# Side-chain replacements in a minibinder against a GFA family protein

The binder covers a patch of strands and neighboring loops on a GFA family protein from a Gammaproteobacteria bacterium. This surface mixes aliphatic and aromatic side chains with polar and charged ones. The binder is a helical minibinder of 81 residues.

Target sequence: MNKLTGSCLCGAVTYKTTGLVLGFNVCHCDMCQKATGGPFGPFVRIKKTDFQFLTGEDVIQTYSSSPGVTRSFCKTCGSTLQWLRDDSDGLGFTAGTLDTPLDMKPTAQIFCGESQAWHQLRDDVEQFDLYPGAK

Starting binder sequence: SKRDDIREVMRLIRELIEKAKDDPDLQAQLKVVLELAELGLKGHDWEFQEGIWVVERLAAAYPDNPKLKELAQFMREVAAQ

The two are predicted to dock like this:
Amino acid sequence: MNKLTGSCLCGAVTYKTTGLVLGFNVCHCDMCQKATGGPFGPFVRIKKTDFQFLTGEDVIQTYSSSPGVTRSFCKTCGSTLQWLRDDSDGLGFTAGTLDTPLDMKPTAQIFCGESQAWHQLRDDVEQFDLYPGAK
Amino acid sequence: SKRDDIREVMRLIRELIEKAKDDPDLQAQLKVVLELAELGLKGHDWEFQEGIWVVERLAAAYPDNPKLKELAQFMREVAAQ
Repeated sequence: MNKLTGSCLCGAVTYKTTGLVLGFNVCHCDMCQKATGGPFGPFVRIKKTDFQFLTGEDVIQTYSSSPGVTRSFCKTCGSTLQWLRDDSDGLGFTAGTLDTPLDMKPTAQIFCGESQAWHQLRDDVEQFDLYPGAK
Repeated sequence: SKRDDIREVMRLIRELIEKAKDDPDLQAQLKVVLELAELGLKGHDWEFQEGIWVVERLAAAYPDNPKLKELAQFMREVAAQ
């Protein structure tokens, strides 16, 4: 079980987790690149019930990036906080907003077919053109 | 069938949970894996894959328990169907 804490850039939003990390997926899709401004979205996966915002809920903004998908960020400083689907018991939160160490490498690199030429994928982390189970 | 194989995965996880009753941290993690496998039985392929990743981390943490590595491999075979 992994107890983690994190915050946005300005510190107004803080959060904690109390459950097991299910995965750590770095997503290279176009939307994750646009949402973060980087080569991927670095999403740590946890059960929705194991994640809690502690402060700053009044400055959390959401954006529906596709049907059933919600992205959240701090509207004051822009830090991306979460990615989630309505039909899942889990959510992803950004590893870059953690204040506590995360002692693991990514479990997966997903949407690698959309990765930018200026970004080198890791050879020691499983790569998926889309995502696990895609047909 | 893939559904029958997922049911066998779940049976193996339950057996490991019982054998881990003297290791509450291992037991707690295996119970989460069981929940993920149950979601896999309902067609949630992503959560089944998360179960694979957790078991693979467990196998690395418990190298003297070869059944964890065997479980991870079986789950990957099931996921590939």

All structures and binding changes here are computed, and none is confirmed by experiment. Each mutant is built from and compared with the parent sequence, meaning the best design up to that point.

## 1. V32->T

Binder V32, in helix 2, rests against target L20. The prediction flags V32->T as a possible affinity gain, and the mutant becomes the parent sequence.

Threonine keeps the L20 contact, and binder V54 now reaches target L22. A hydroxyl in place of a methyl preserves the branched shape, so the gain may reflect a small shift in how the binder sits.

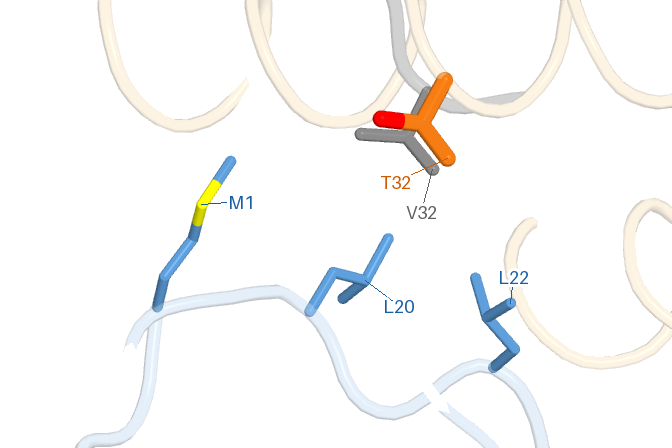
V32->T with target M1, L20 and L22; in the close-ups, the old side chain is gray, the new one orange and target residues blue. Throughout, dashed lines are the polar contacts of just the one model drawn; the description keeps to bonds found in a majority of the models.

## 2. Q49->W

Binder Q49, in helix 3, lies against target P132. With Q49->W, the modelled complex seems more tightly bound, and the replacement is carried forward.

Tryptophan touches the same proline. Aromatic rings stack well on proline, and the broad indole probably covers it better than glutamine can.

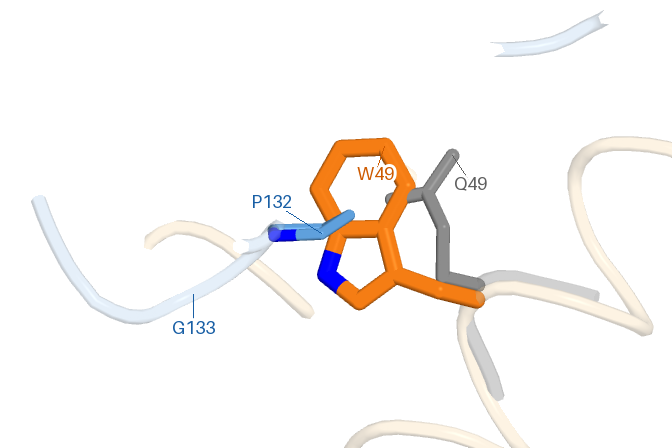
Q49->W with target P132 and G133.

## 3. W46->M + W53->L

Both binder tryptophans sit in helix 3. W46 touches target N25, I110, Y131 and P132, while W53 touches target N25, T107, A108 and P132. The model predicts severely impaired binding for the pair, so the parent sequence stays.

Methionine retains only target Y131, leucine just grazes target T107, and binder V54 loses target L22. The smaller side chains apparently cannot fill the space the rings occupy, though the loss cannot be divided between them.

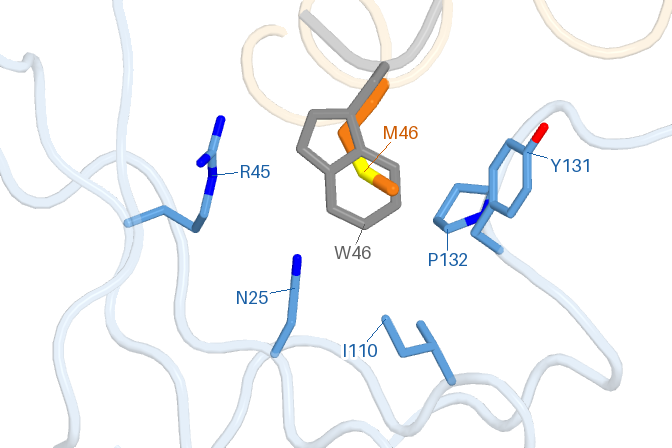
W46->M with target N25, R45, I110, Y131 and P132.

## 4. L36->H

Binder L36, in helix 2, only brushes target L22. The predicted affinity for L36->H is about the same, and the replacement is not kept.

Histidine makes fuller contact with L22. A partly polar ring may gain too little against a leucine for that to matter.

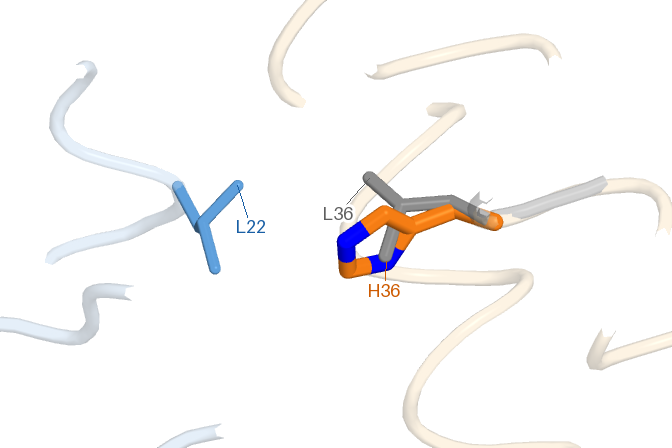
L36->H with target L22.

## 5. R57->L

Binder R57, in helix 3, hydrogen-bonds to the backbone of target V21 and leans on target M104. With R57->L, the predicted complex seems more loosely bound, and arginine stays.

Leucine preserves the M104 contact, but its side chain cannot donate a hydrogen bond. The missing link to the target backbone is the likely cost.

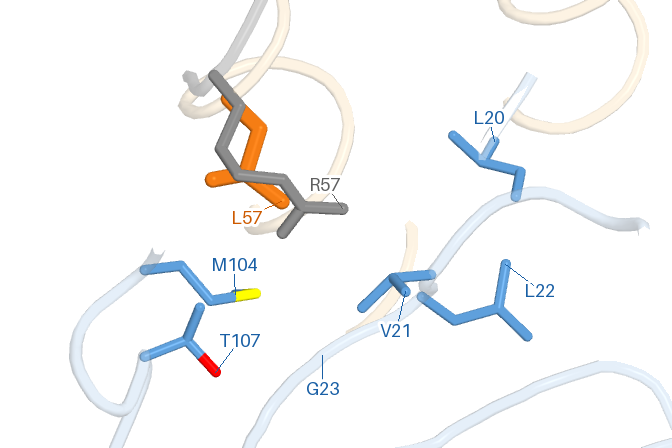
R57->L with target L20, V21, L22, G23, M104 and T107.

## 6. Q29->M

Binder Q29, in helix 2, sits against target L20. The model predicts essentially unaltered binding for Q29->M, so the parent sequence is retained.

Methionine touches L20 too. The two side chains are similar in length and flexibility, and either seems able to cover this leucine.

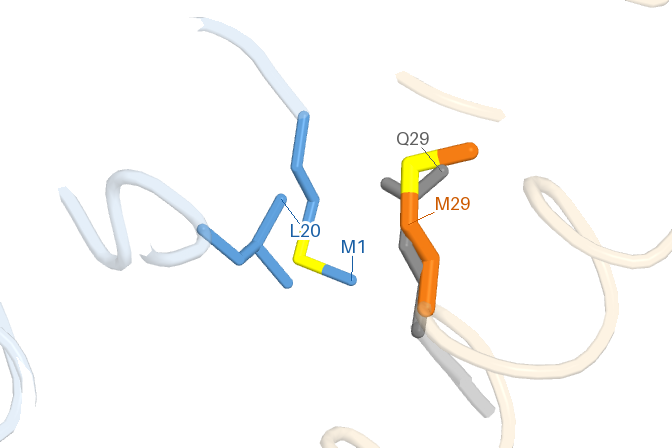
Q29->M with target M1 and L20.

## 7. E35->R

Binder E35, in helix 2, forms a salt bridge with target K47. The prediction flags E35->R as a possible affinity loss, and it is dropped.

Arginine pairs with target D89 instead. That new salt bridge apparently does not make up for the original, and it brings a positive charge near the target's lysine.

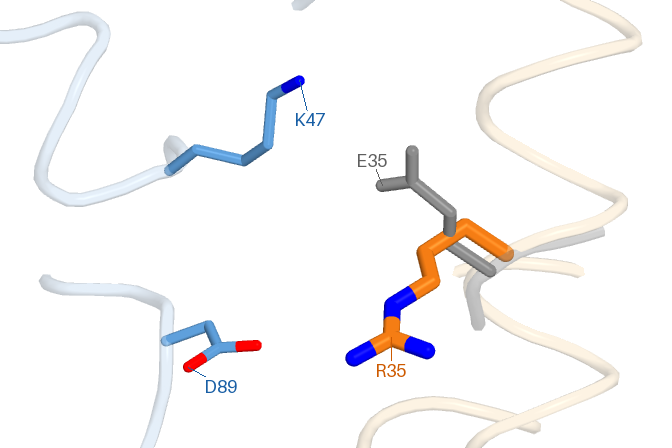
E35->R with target K47 and D89.

## 8. E35->A

This replacement trims the binder glutamate that pairs with target K47 to a methyl group. With E35->A, the computed complex seems less tightly bound, and glutamate remains.

Alanine makes no lasting target contact, and binder E47 loses its hydrogen bond to target S88. Since no positive charge is added, losing the salt bridge may be costly in itself.

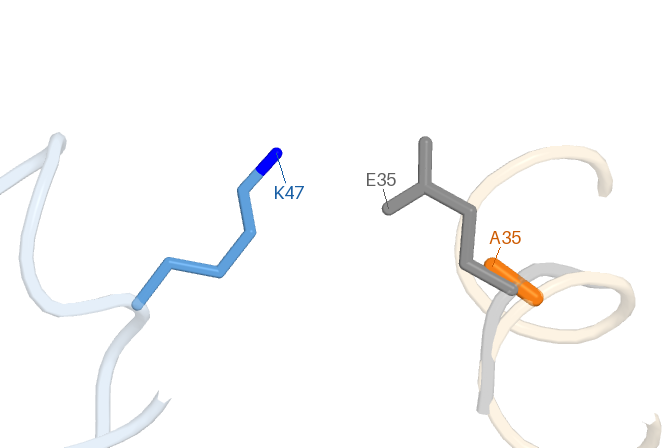
E35->A with target K47.

## 9. Q29->V + E50->M

Binder Q29 touches target L20. Binder E50, in helix 3, lies against target L22 and forms a salt bridge with target R45. Predicted binding for the pair is heavily impaired, and neither replacement is kept.

Valine still meets L20. Methionine touches L22 and R45 but cannot pair with the charge, and binder W46 loses target N25. The broken salt bridge is a plausible cause, although a contribution from valine cannot be excluded.

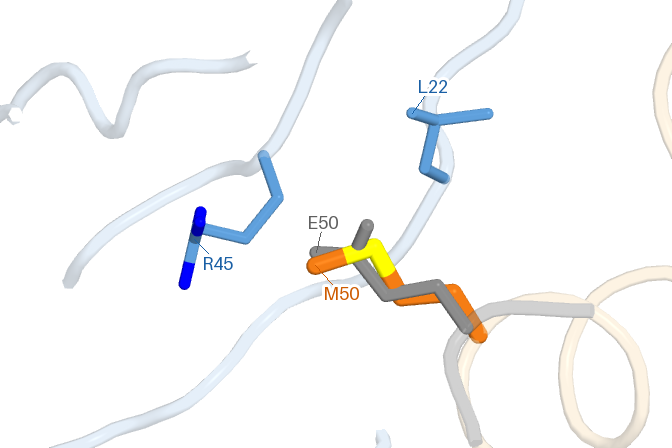
E50->M with target L22 and R45.

## 10. R57->Y

Binder R57 links the backbone of target V21 with the side chain of target M104. R57->Y is flagged for a possible loss of predicted affinity, so the parent sequence stands.

Tyrosine finds no stable contact with the target. Its hydroxyl can donate a hydrogen bond, but the rigid ring probably cannot place it where flexible arginine reaches.

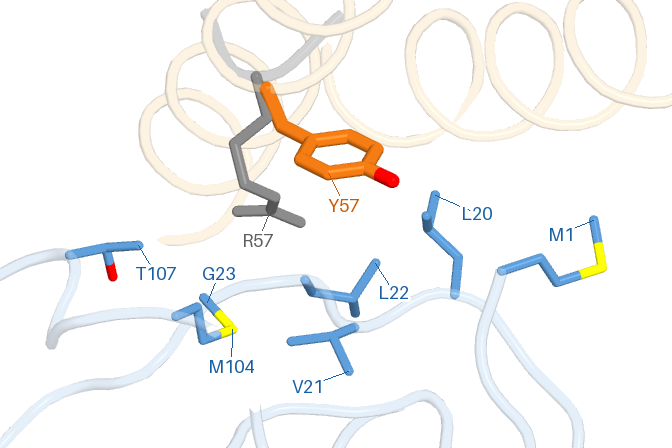
R57->Y with target M1, L20, V21, L22, G23, M104 and T107.

## 11. L36->V + E50->D

Binder L36 grazes target L22, while binder E50 touches that leucine and pairs with target R45. With both replacements, the modelled complex seems more tightly bound, and this mutant becomes the parent sequence.

Valine remains at the fringe of L22. Aspartate keeps the L22 contact and the salt bridge, and also nestles against R45. Binder W46 trades its packing against target N25 for a hydrogen bond and reaches target R45, while binder D45 meets target G133. The shorter acid may let helix 3 settle closer, but this mutant alone cannot separate the two replacements.

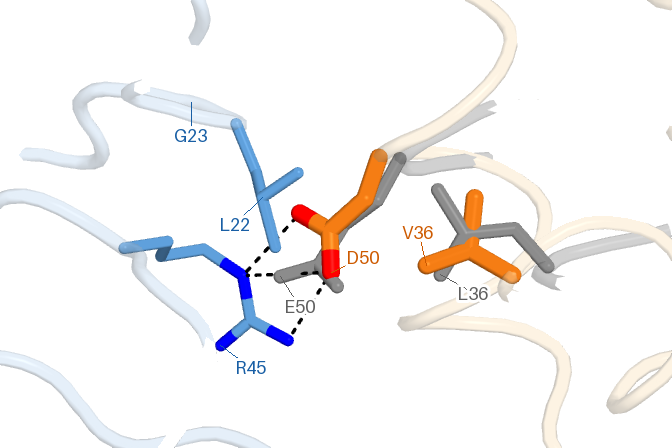
E50->D and L36->V with target L22, G23 and R45.

## 12. E47->L + V54->P

In helix 3, binder E47 now forms salt bridges with target R45 and R85 and a hydrogen bond with target S88. Binder V54 covers target L20 and L22. The model predicts greatly impaired binding for the pair, which is discarded.

Leucine merely skims R45 and S88, while proline keeps both leucine contacts. Binder L39 gains target D89, but binder D45 loses target G133, and binder W46 loses its N25 hydrogen bond and R45 contact on the target. Both the missing charge and proline's tendency to distort a helix could contribute.

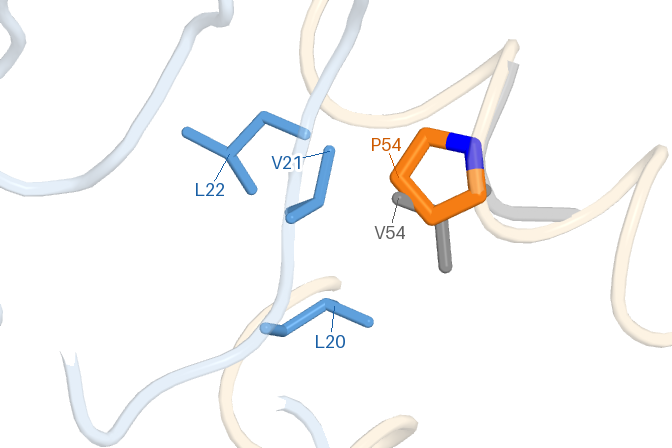
V54->P with target L20, V21 and L22.

## 13. E35->I

Binder E35 still pairs with target K47. The prediction flags E35->I as a possible affinity loss, and the parent sequence is unchanged.

Isoleucine holds no consistent target contact, so hydrophobic bulk does not appear to substitute for the charge. Like the arginine and alanine mutants, this one gives up the K47 salt bridge.

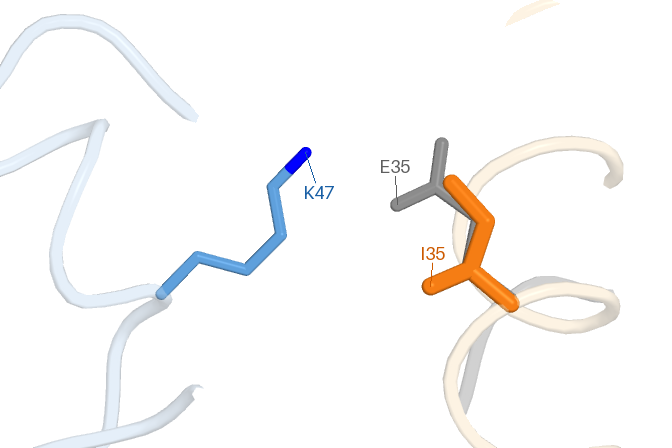
E35->I with target K47.

## 14. W49->Q

Binder W49 now spans target F128 and P132, and this replacement restores the starting glutamine. With W49->Q, the predicted complex seems far more loosely bound, so tryptophan stays.

Glutamine reaches only P132, and binder W46 loses target W83. The indole probably both bridges two target rings and helps position the neighboring binder tryptophan.

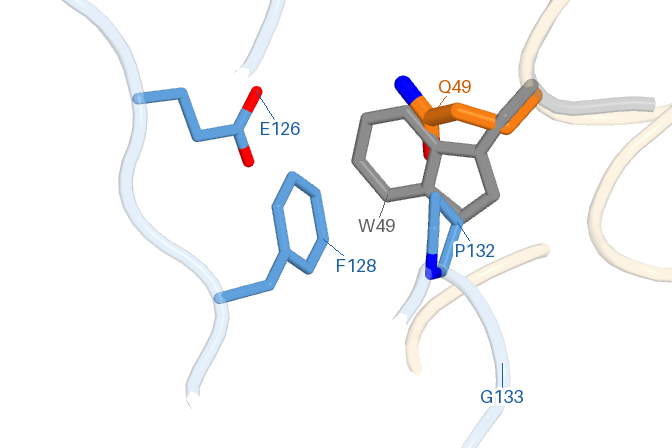
W49->Q with target E126, F128, P132 and G133.

## 15. D45->S

Binder D45, in helix 3, rests on target G133. The model predicts little change in binding for D45->S, and aspartate is retained.

Serine keeps that contact and adds a hydrogen bond to the backbone of target P132. Such a bond may simply replace one with water, leaving no net benefit.

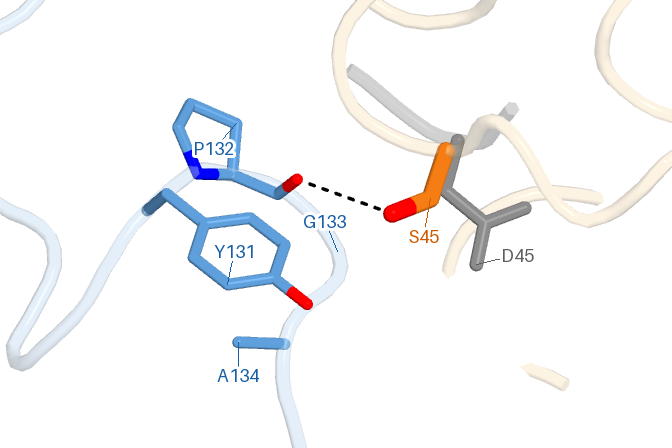
D45->S with target Y131, P132, G133 and A134.

## 16. D50->E

Binder D50 touches target L22 and R45 and forms a salt bridge with the latter. This replacement restores glutamate while leaving binder V36 in place. The prediction flags a possible large affinity loss, and aspartate stays.

Glutamate makes the same direct contacts, but its surroundings change. Binder W46 returns from hydrogen bonding to packing against target N25 and loses target R45, and binder D45 leaves target G133. One extra methylene thus seems to disturb the fit of helix 3, which points to aspartate as the main source of the gain in mutant 11.

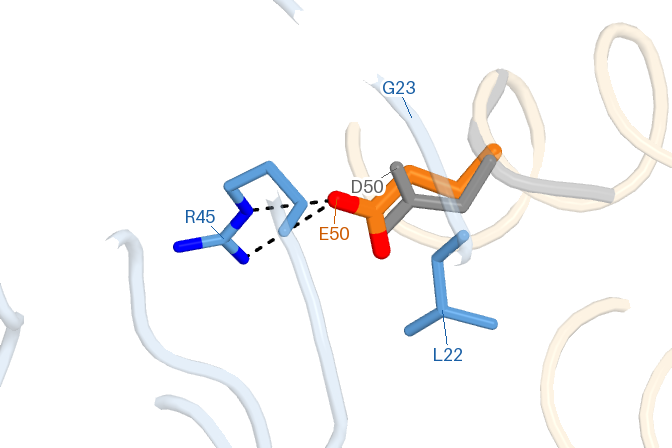
D50->E with target L22, G23 and R45.

## 17. E47->K + V54->T

Binder E47 engages target R45, R85 and S88, and binder V54 lies over target L20 and L22. With both replacements, the complex is predicted to be much more loosely bound, and neither is adopted.

The model cannot place this mutant reliably, so its contacts are unknown. Lysine would face two target arginines and threonine would bring a hydroxyl to two leucines. Either could be unfavorable.

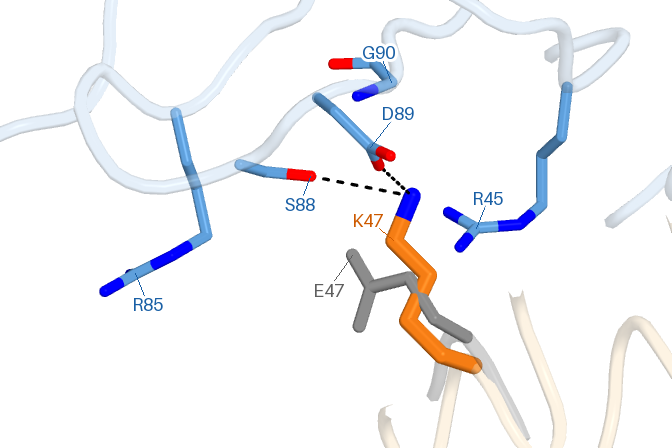
E47->K with target R45, R85, S88, D89 and G90.

## 18. R57->K

Binder R57 now hydrogen-bonds to the backbone of both target V21 and L22 and touches target M104. The model predicts impaired binding for R57->K, so arginine is kept.

Lysine makes only glancing contact with target N2, L20 and V21, and binder W53 loses target G23. Positive charge alone appears insufficient. Arginine's reach and multiple hydrogen-bond donors probably explain why it outperforms leucine, tyrosine and lysine.

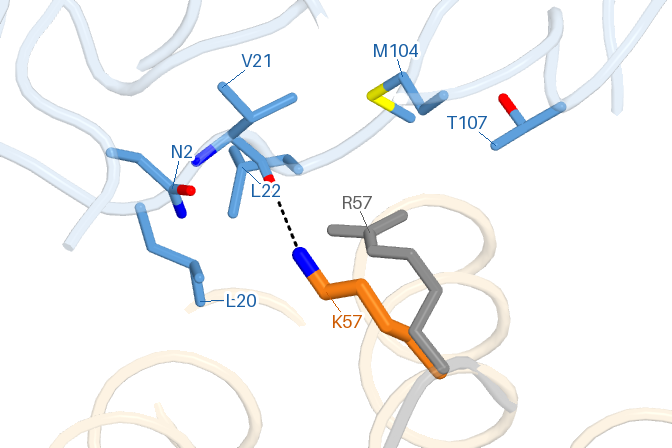
R57->K with target N2, L20, V21, L22, M104 and T107.

## The resulting design and what the target favors

The best design is mutant 11, which carries V32->T + L36->V + Q49->W + E50->D. It is predicted to bind far better than the starting binder, and its interface is modelled with confidence.

Final binder sequence: SKRDDIREVMRLIRELIEKAKDDPDLQAQLKTVLEVAELGLKGHDWEFWDGIWVVERLAAAYPDNPKLKELAQFMREVAAQ

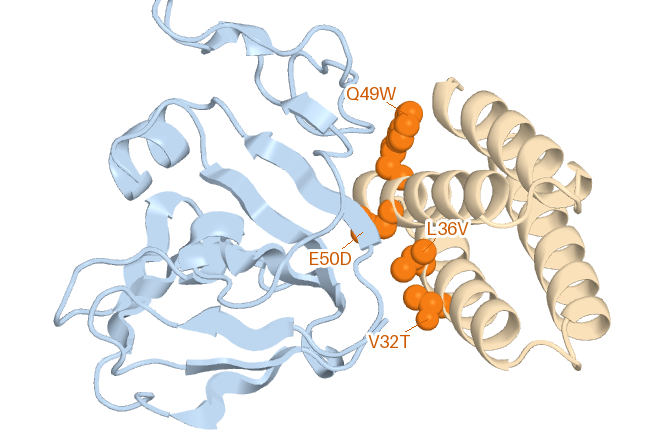
The whole final complex, with the target pale blue, the binder pale orange and side chains that differ from the start as orange spheres.

The predictions favor an interface centered on binder helix 3, with large aromatic rings around target P132. Binder W49 also covers target F128. Binder W46 and W53, tested only together, extend toward target Y131 and I110 and toward target T107 and A108, respectively.

They also favor acids opposite the target's basic residues: binder E35 for target K47, binder E47 for target R45 and R85, and specifically the short aspartate at binder position 50 for target R45. Binder position 57 does best with arginine, which reaches the backbone of target V21 and L22.

Over target L20 and L22, the favored design has the small branched binder residues T32 and V54, although the evidence for V54 and E47 comes only from paired replacements. Binder positions 29, 36 and 45 tolerate the single replacements tried, without predicted benefit.

The changes to avoid, according to the predictions, are shrinking the tryptophans, neutralizing or reversing the acids that form these salt bridges, lengthening binder D50 and replacing binder R57. Proline within helix 3 is also a likely risk.